Replacements in an antibody Fv modelled against TFB5

The target is general transcription and DNA repair factor IIH subunit TFB5, from Didymosphaeriaceae: MVKAVPGVLVKCDPSIKALILNLDKEFGNQYVIEDLGDEEHLLVKNDRIQELKRRVQEEISKRIETKLDEDE

The starting Fv, numbered sequentially along each chain: VH: QVQLVQSGAEVKKPGSSVKVSCKASGGSSSRLLISWVRQAPGQGLEWMGGIIIYSGRTNYAQKFQGRVTITADESSAYMELSSLRSEDTAVYYCATFIEFFFGDPEEYWGQGTLVTVSS VL: DIQMTQSPSTLSASVGDRVTITCRASQNINDNLAWYQQKPGKAPNLLIYKASSLFTGVPSRFSGSGSGTEFTLTISSLQPDDLATYYCQQYYDLITFGQGTKVEVK

Structure prediction before any mutation:
């Protein structure tokens, strides 16, 4: 992987980027190196990206479960 | 899809400098991280340094610290190597890697720029 | 900088052979290791990243293994199209390439 800094460029949907930024704050800024000023790009610590993907999927699942409970 | 297009081949004299450009086009082009990698004839790959186009933040390999300067504008990166010697004769590449959060990663290389340093 | 040492420097093999290339890092790099293939006159092509993840479009006969300081690229059944020079590359701290391994036909 050719990269310029100790991080990797990540492209994602705006809603996923917002969720990532919130999770990063919650977990002590351990994931995001730099917000690249748009809705779709972040610089993420390379060794943290797999853990970040896992936490994002967990949060999405949690929100789906909460919505189903409310509709009941 | 990203495309990286580099400036043309150059012939330089020892002691001079060279500046190679790398223009990015396509989606994400102003947010790319651009690396510079060179390869002397018959030799291996050497990473020289890199830049985040958006912020201009750089890192350099120890070997090139003090001789290489990498800069960027809106969608292009530039690599300048000073105090050229014959052993700096090489093909110089720019390259970038993109991780998609929910998808397969992508990697792109420029076509390479031959720099020949001869007396 | 982290030193990357490949072995062997040159490897002669026949079509159909299992080929193994080894890469050693001077310090722990976790799984931050990539493998590249390069043919003369062309830019390198990414084969493997994260030590064992196959890059899109790369044939399944290529595989990577290892972590920490010792890493291996394996070609399960060498094809004529696989005759090239192979480089390992760490991306744990900055970037460093190995010296390369040239794979030739016996």
């Amino acid at each position: 992987m050719v990269k310029a800094v100790p991080g990797v460029l990540v492209k994602c949907d705006p809603s996923i980027k917002a969720l990532i930024l919130n999770l990063d704050k919650e977990f002590g800024n351990q994931y995001v190196i730099e917000d690249l000023g748009d809705e779709e790009h972040l610089l993420v610590k390379n060794d943290r990206i797999q853990e970040l993907k896992r936490r994002v999927q967990e949060e999405i699942s949690k929100r789906i479960e909460t919505k189903l409970d409310e509709d009941e | 899809q990203v495309q990286l297009v580099q400036s043309g081949a150059e012939v330089k004299k020892p002691g001079s400098s060279v500046k190679v450009s790398c223009k990015a086009s396509g989606g994400s082009s102003s947010r790319l991280l651009i690396s510079w990698v060179r390869q002397a004839p018959g030799q291996g790959l050497e990473w020289m340094g890199g830049i985040i186009i958006y912020s201009g933040r750089t890192n350099y390999a120890q070997k090139f610290q003090g001789r290489v300067t990498i800069t960027a504008d809106e969608s292009s990166a530039y690599m300048e190597l000073s105090s050229l010697r014959s052993e700096d004769t090489a093909v110089y590449y720019c390259a970038t890697f993109i991780e998609f959060f929910f998808g397969d990663p992508e990697e792109y290389w420029g076509q390479g720029t031959l720099v020949t340093v001869s007396s | 900088d982290i030193q990357m040492t490949q072995s062997p420097s040159t490897l002669s093999a026949s079509v159909g052979d299992r080929v193994t290339i080894t890469c050693r890092a001077s310090q722990n790099i976790n799984d931050n290791l990539a493998w590249y293939q390069q043919k003369p006159g062309k830019a390198p092509n990414l084969l493997i990243y994260k030590a064992s993840s196959l890059f899109t479009g790369v044939p399944s006969r290529f595989s990577g293994s290892g972590s920490g300081t010792e890493f291996t690229l394996t070609i399960s059944s060498l094809q004529p199209d696989d005759l090239a020079t192979y480089y390992c590359q760490q991306y744990y701290d900055l970037i460093t390439f190995g010296q390369g391994t040239k794979v030739e036909v016996k």

None of these antibodies has been made or assayed, so every structure and binding effect below is a prediction.

Design 1. VH F97Y + F100R + F101I changes three phenylalanines in CDR-H3. Phe97 rests on target Met1 and Val8, and Phe100 on target Lys11. Phe101 lies among target Val10, Ile16, Ile20, Leu52, Lys53 and Val56, and shares a backbone hydrogen bond with Lys11. The combination is computed to be favorable and becomes the parent, the best design so far, on which further replacements are made. VH Tyr97 keeps the contact with target Val8, while VH Arg100 hydrogen-bonds through the backbone to target Lys53, though it brings a like charge near Lys11. VH Ile101 loses the backbone bond but still meets target Val10, Ile16, Ile20 and Val56. A branched aliphatic side chain plausibly suits that nonpolar patch, but the three effects cannot be separated.

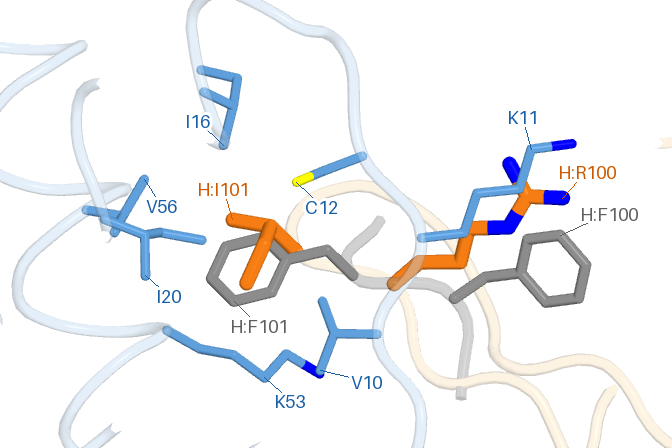
VH F101I and F100R, with old side chains gray and new ones orange, beside target Val10, Lys11, Ile16, Ile20, Lys53 and Val56 in blue. The close-ups each come from a single predicted structure, whose polar contacts are dashed; some don't hold up in repeat predictions, and the text doesn't count them.

Design 2. In VH S28G + VL L94D, the CDR-H1 serine lies against target His41, and the CDR-L3 leucine only grazes target Pro6. The pair is predicted to be helpful, making this the new parent. VH Gly28 and VL Asp94 merely brush target His41 and Lys3, respectively, but VH Leu33 gains contact with target Ala4, Leu9 and Leu43. The benefit may therefore be indirect, through better seating of CDR-H1.

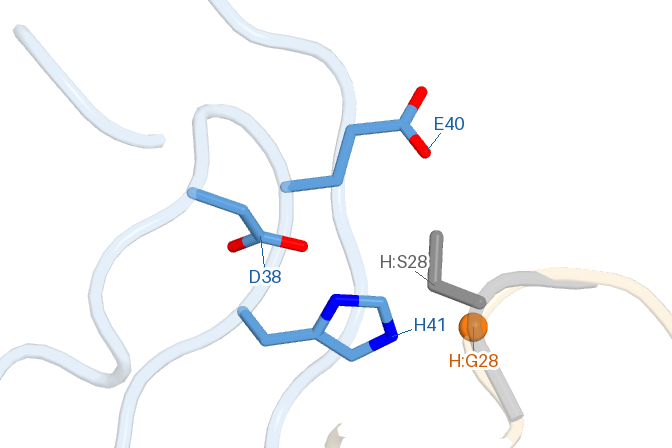
VH S28G with target Asp38, Glu40 and His41.

Design 3. VH Y54F + Y97F removes two hydroxyl groups. Tyr54, in CDR-H2, covers target Leu36 and Gly37, while Tyr97 now touches target Met1 and Val8. The result is computed to be unfavorable, and the parent stays. VH Phe97 keeps both partners, but VH Phe54 loses target Gly37, and VH Leu33 and Ser35 slip off target Ala4. Looser packing may be responsible, though neither hydroxyl is tested alone.

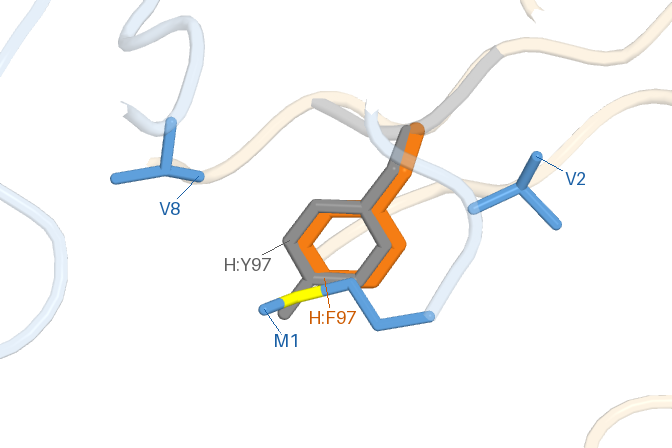
VH Y97F with target Met1, Val2 and Val8.

Design 4. VH Y54R + E107L + VL Y91N involves two regions of the target. VH Tyr54 sits on the target's Leu36 loop. At the target's N-terminus, VH Glu107 hydrogen-bonds to the Val2 backbone, and VL Tyr91 lies against Met1 and Lys3. Predicted to be harmful, the set is dropped. The Fv shifts on the target: VH Arg54 bonds to the target Leu36 backbone and VL Asn91 to target Asn46, while VH Leu107 finds no lasting partner. The new polar contacts probably fail to repay the loss of two aromatic rings and the bond to target Val2.

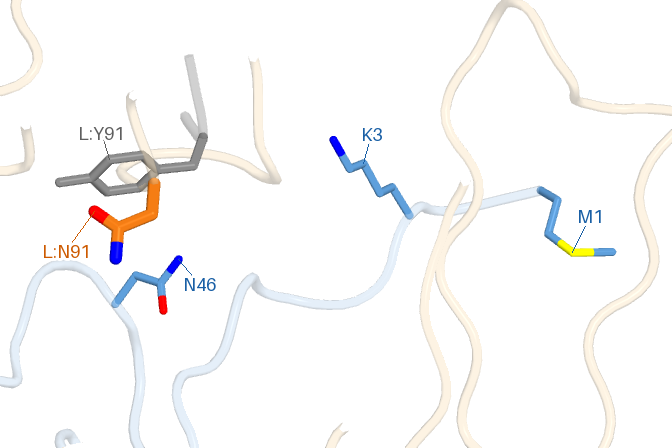
VL Y91N with target Met1, Lys3 and Asn46.

Design 5. The replacements are VH R31F + R100K + E107Q. Arg31, in CDR-H1, hydrogen-bonds to the backbone of target Leu36 and Gly37 and lies along Leu36, Asp38 and His41. VH Arg100 has its backbone bond to target Lys53, and VH Glu107 holds target Val2. This design is computed to be strongly unfavorable and is set aside. VH Lys100 keeps its bond, but VH Phe31 retains only the packing and VH Gln107 disengages. Losing hydrogen bonds to the target backbone at two sites is a likely cause.

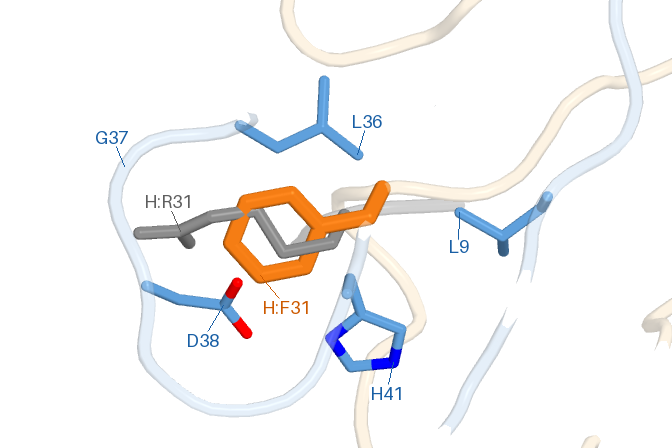
VH R31F with target Leu9, Leu36, Gly37, Asp38 and His41.

Design 6. VH L32Y + Y97H + VL Y92D replaces the VH tyrosine resting on target Met1 and Val8, along with two peripheral residues: VH Leu32 skims target Leu9, and VL Tyr92 skims target Lys3. The prediction is that they are very harmful together, so none is kept. VH His97 and Tyr32 make only glancing contacts, and VL Asp92 makes no stable one. A smaller, more polar ring at VH 97 may cover its nonpolar partners poorly, although either other replacement could matter as much.

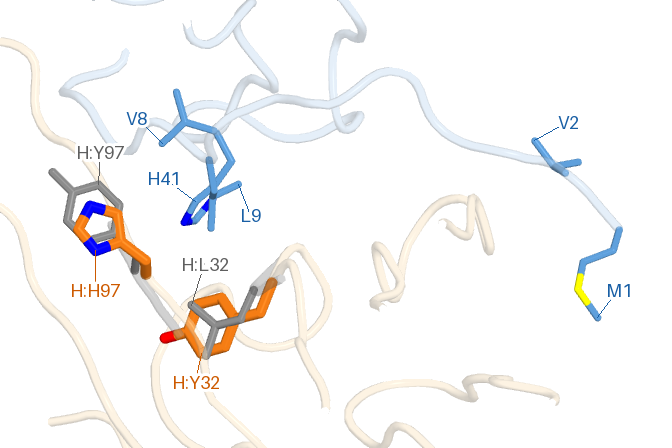
VH Y97H and L32Y with target Met1, Val2, Val8, Leu9 and His41.

Design 7. VH L33F + I101W enlarges two nonpolar residues. Leu33 nestles among target Ala4, Val5, Leu9 and Leu43, and Ile101 sits in the patch around target Val10 and Ile16. The pair is computed to be highly unfavorable, leaving the parent unchanged. VH Trp101 extends to target Cys12, Leu52 and Lys53 and restores the backbone bond with Lys11. VH Phe33, however, keeps only a faint touch on target Leu9. Its ring may not fit where leucine does, so that added contact at one site comes with a poorer fit at another.

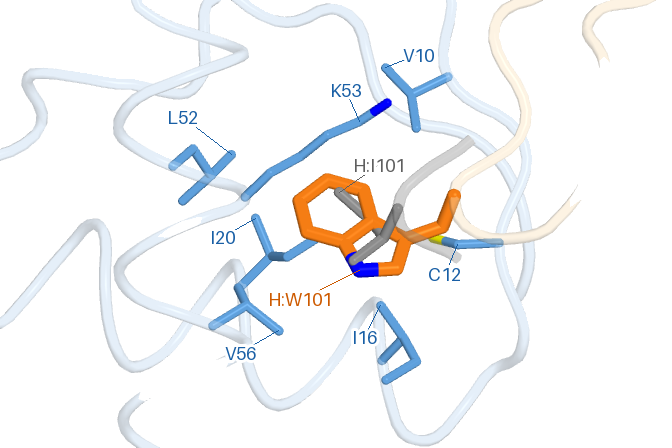
VH I101W with target Val10, Cys12, Ile16, Ile20, Leu52, Lys53 and Val56.

Design 8. In VH L32D + I98M + R100K, Leu32 and Ile98 start in light contact with target Leu9. VH Ile98 also brushes target Lys11, and VH Arg100 bonds to target Lys53. The trio is predicted to be very harmful and is discarded. Locally it looks attractive: VH Asp32 hydrogen-bonds to target His41, VH Met98 lies against target Leu9, Lys11 and His41, and VH Lys100 keeps its bond. Yet VH Arg31 lets go of target Leu36, and VH Leu33 of target Leu43, which suggests that CDR-H1 is displaced.

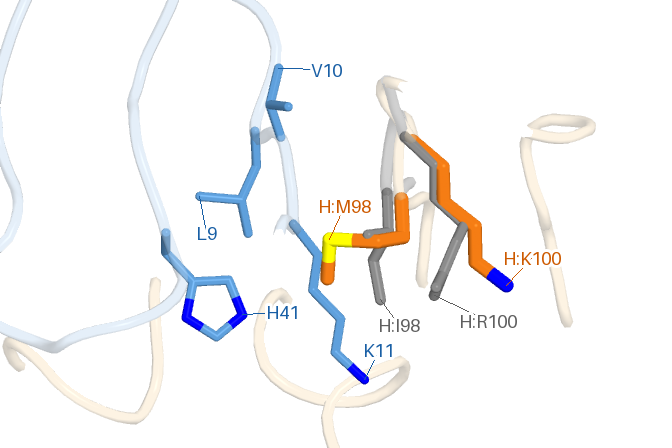
VH I98M and R100K with target Leu9, Val10, Lys11 and His41.

Design 9. VH G50W + VL I95W puts two tryptophans near the target's N-terminal segment. VH Gly50 lies just within reach of target Ala4 and Val5, and VL Ile95 presses on target Val2 and Lys3. The computed effect is unfavorable, and both are rejected. VH Trp50 meets target Ala4, but VL Trp95 has no settled contact, and VH Leu33 loses target Ala4, Leu9 and Leu43. There is probably too little room for this much bulk.

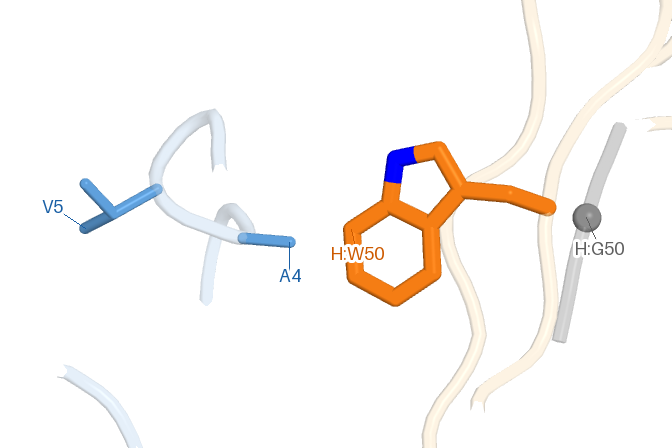
VH G50W with target Ala4 and Val5.

Design 10. VH F102K stands alone, replacing a CDR-H3 ring that lies across target Ile16, Val56, Gln57 and Ile60. It is predicted to be harmless but no improvement, so the parent is retained. VH Lys102 only grazes target Gln57 and Ile60, while VH Ile101 picks up target Cys12. The ring appears dispensable, perhaps because it sits at the patch's edge, where a lysine can reach water.

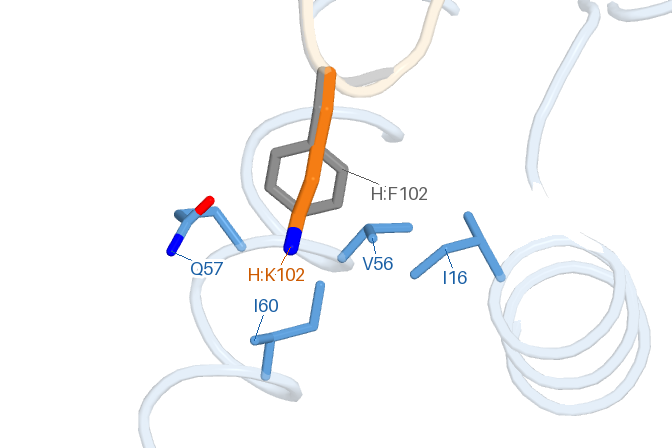
VH F102K with target Ile16, Val56, Gln57 and Ile60.

Design 11. VH R31I changes only the arginine that bonds to the backbone of target Leu36 and Gly37. This replacement is computed to be strongly unfavorable and is not adopted. VH Ile31 touches target Leu9, Leu36, Asp38 and His41 but, like phenylalanine in design 5, has no side-chain hydrogen-bond donor. Arginine's bonds to the target loop, and perhaps its charge near target Asp38, seem to be worth more than extra nonpolar contact.

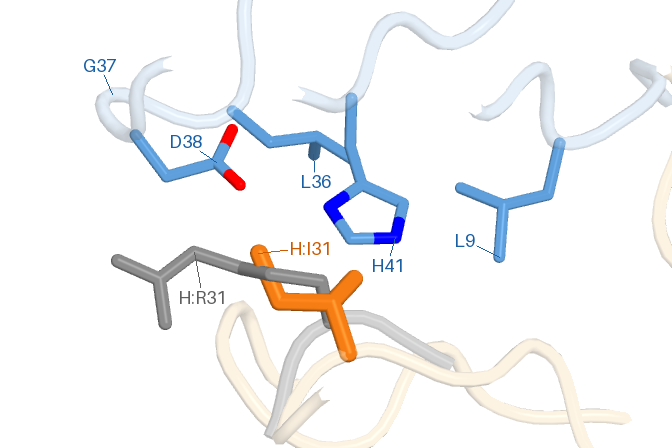
VH R31I with target Leu9, Leu36, Gly37, Asp38 and His41.

Design 12. VH E99V alters a CDR-H3 residue with three roles. Glu99 pairs its backbone with target Leu9 and Lys11, rests on target Val8, Val10 and Ile49, and forms a salt bridge with target Lys53. Valine is predicted to be harmful here, and the glutamate stays. The backbone pairing and those nonpolar contacts survive, but the salt bridge is gone and VH Leu33 loses much of its packing. The missing charge is the most direct explanation.

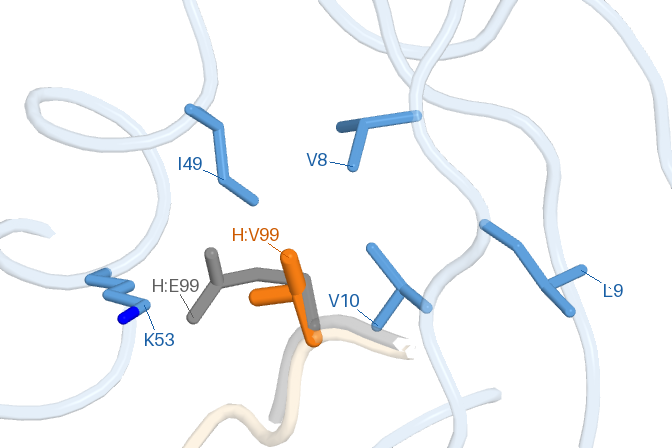
VH E99V with target Val8, Leu9, Val10, Ile49 and Lys53.

Design 13. VH E99D shortens that same side chain, which reaches past target Val8, Val10 and Ile49 to Lys53. The change is computed to be neutral, so the parent stands. VH Asp99 gives up the packing but keeps the backbone pairing and the salt bridge. Read alongside design 12, this suggests that charge matters more here than nonpolar contact.

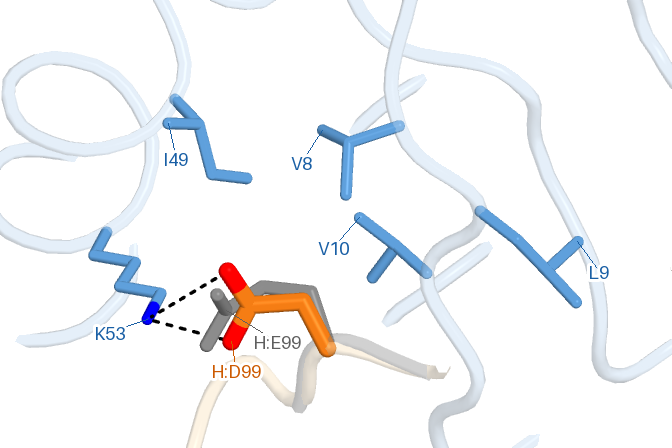
VH E99D with target Val8, Leu9, Val10, Ile49 and Lys53.

Design 14. VH L32V trims the CDR-H1 leucine that skims target Leu9. Small as it is, the replacement is predicted to be very harmful and is dropped. VH Val32 skims the same residue, so its own contacts do not explain the result. Elsewhere, VH Leu33 loses target Leu43, and VH Tyr54 leaves target Leu36 and Gly37. Leucine may support the shape of the binding loops, which would also fit designs 6 and 8.

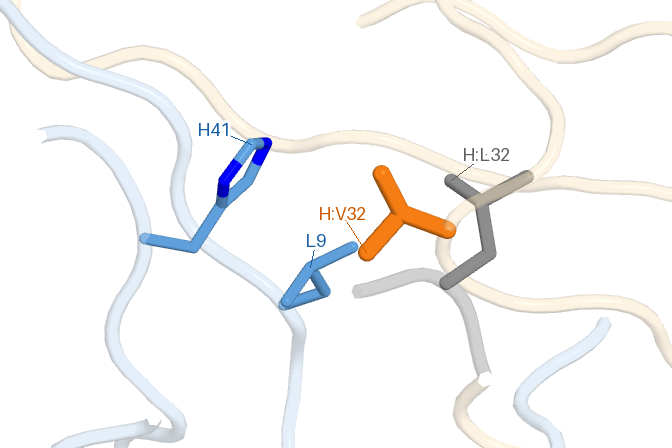
VH L32V with target Leu9 and His41.

Design 15. VL I95V takes one carbon from the CDR-L3 residue pressing on target Val2 and Lys3. It is computed to be favorable, and this design takes over as parent. VL Val95 keeps only target Lys3, but VH Ser35 and Trp47 now hydrogen-bond to that residue's backbone, and VL Tyr36 moves its bond from target Met1 to Val2. The smaller side chain probably lets the target's N-terminus settle between VH and VL, consistent with the suspected crowding by tryptophan in design 9.

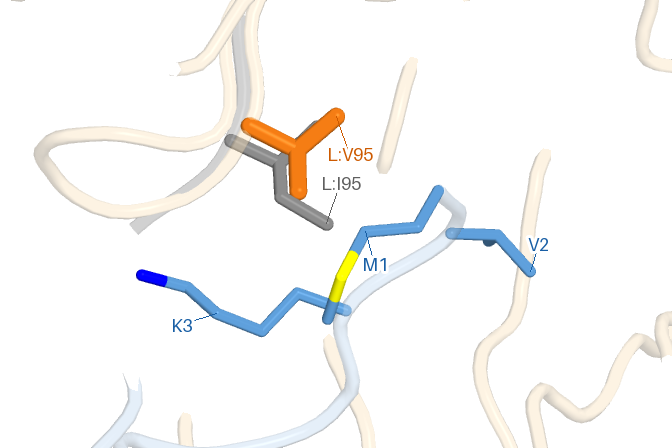
VL I95V with target Met1, Val2 and Lys3.

Design 16. VH L32F + Y54R + T96A changes one residue in each VH CDR. Leu32 and Thr96 lightly touch target Leu9 and Val2, respectively, and Tyr54 covers target Leu36 and Gly37. The set is predicted to be severely harmful, and the parent is kept. VH Phe32 remains peripheral and VH Ala96 has no steady partner. VH Arg54 bonds to the target Leu36 backbone, while VH Arg31 loses its hold there. Competition between the arginines is possible, as is another disturbance of the loops from VH position 32.

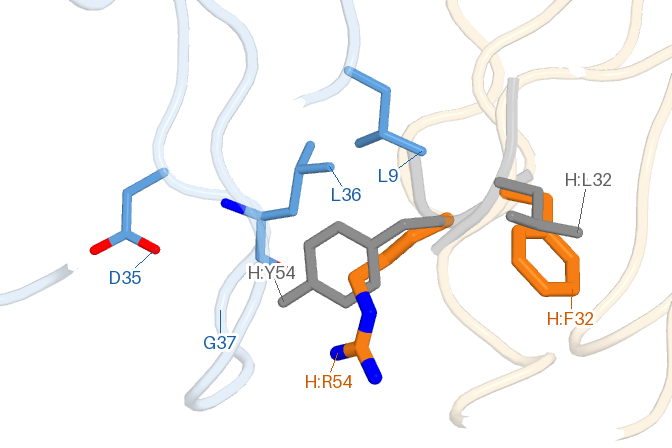
VH Y54R and L32F with target Leu9, Asp35, Leu36 and Gly37.

The best overall is design 15, which carries VH S28G + F97Y + F100R + F101I and VL L94D + I95V. Its modelled interface is confident, and it is computed to be far more favorable than the starting Fv.

Its sequence is: VH: QVQLVQSGAEVKKPGSSVKVSCKASGGGSSRLLISWVRQAPGQGLEWMGGIIIYSGRTNYAQKFQGRVTITADESSAYMELSSLRSEDTAVYYCATYIERIFGDPEEYWGQGTLVTVSS VL: DIQMTQSPSTLSASVGDRVTITCRASQNINDNLAWYQQKPGKAPNLLIYKASSLFTGVPSRFSGSGSGTEFTLTISSLQPDDLATYYCQQYYDDVTFGQGTKVEVK

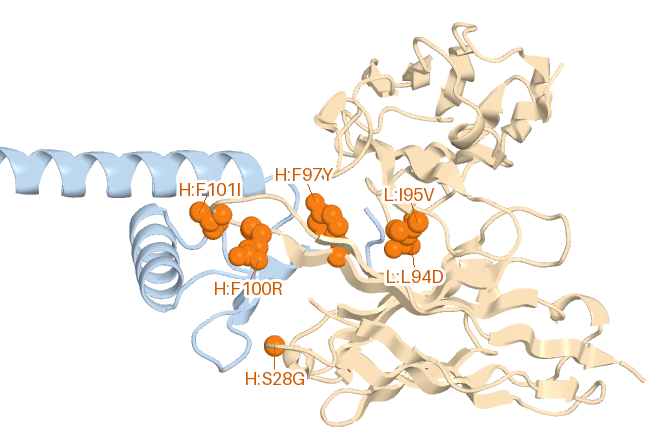
The whole final complex, with the target pale blue, the Fv pale orange and the side chains that differ from the start as orange spheres.

The predictions favor a binder that holds this target in three places. At the target's N-terminus, they favor room and hydrogen bonds to the backbone: a small valine at VL 95, with VH Ser35, Trp47 and Glu107 and VL Tyr36, Gln89 and Tyr91 gripping target Met1 to Lys3. Along the target strand from Val8 to Lys11, they favor backbone pairing and an acid at VH 99, either glutamate or aspartate, for target Lys53. Beside it, the best design has tyrosine at VH 97 and isoleucine at VH 101 on nonpolar surface, while VH 102 tolerates lysine. At the target's Leu36 loop, they favor arginine at VH 31, supported by leucine at VH 32. Leucine at VH 33 and tyrosine at VH 54 also look worth keeping, although both are replaced only in combinations.

The predictions argue against nonpolar residues at VH 31 or 99, against added bulk around the target's N-terminal segment, and against treating VH Leu32 as free to change because it hardly touches the target. New contacts are a poor guide when they come at the cost of existing hydrogen bonds and packing.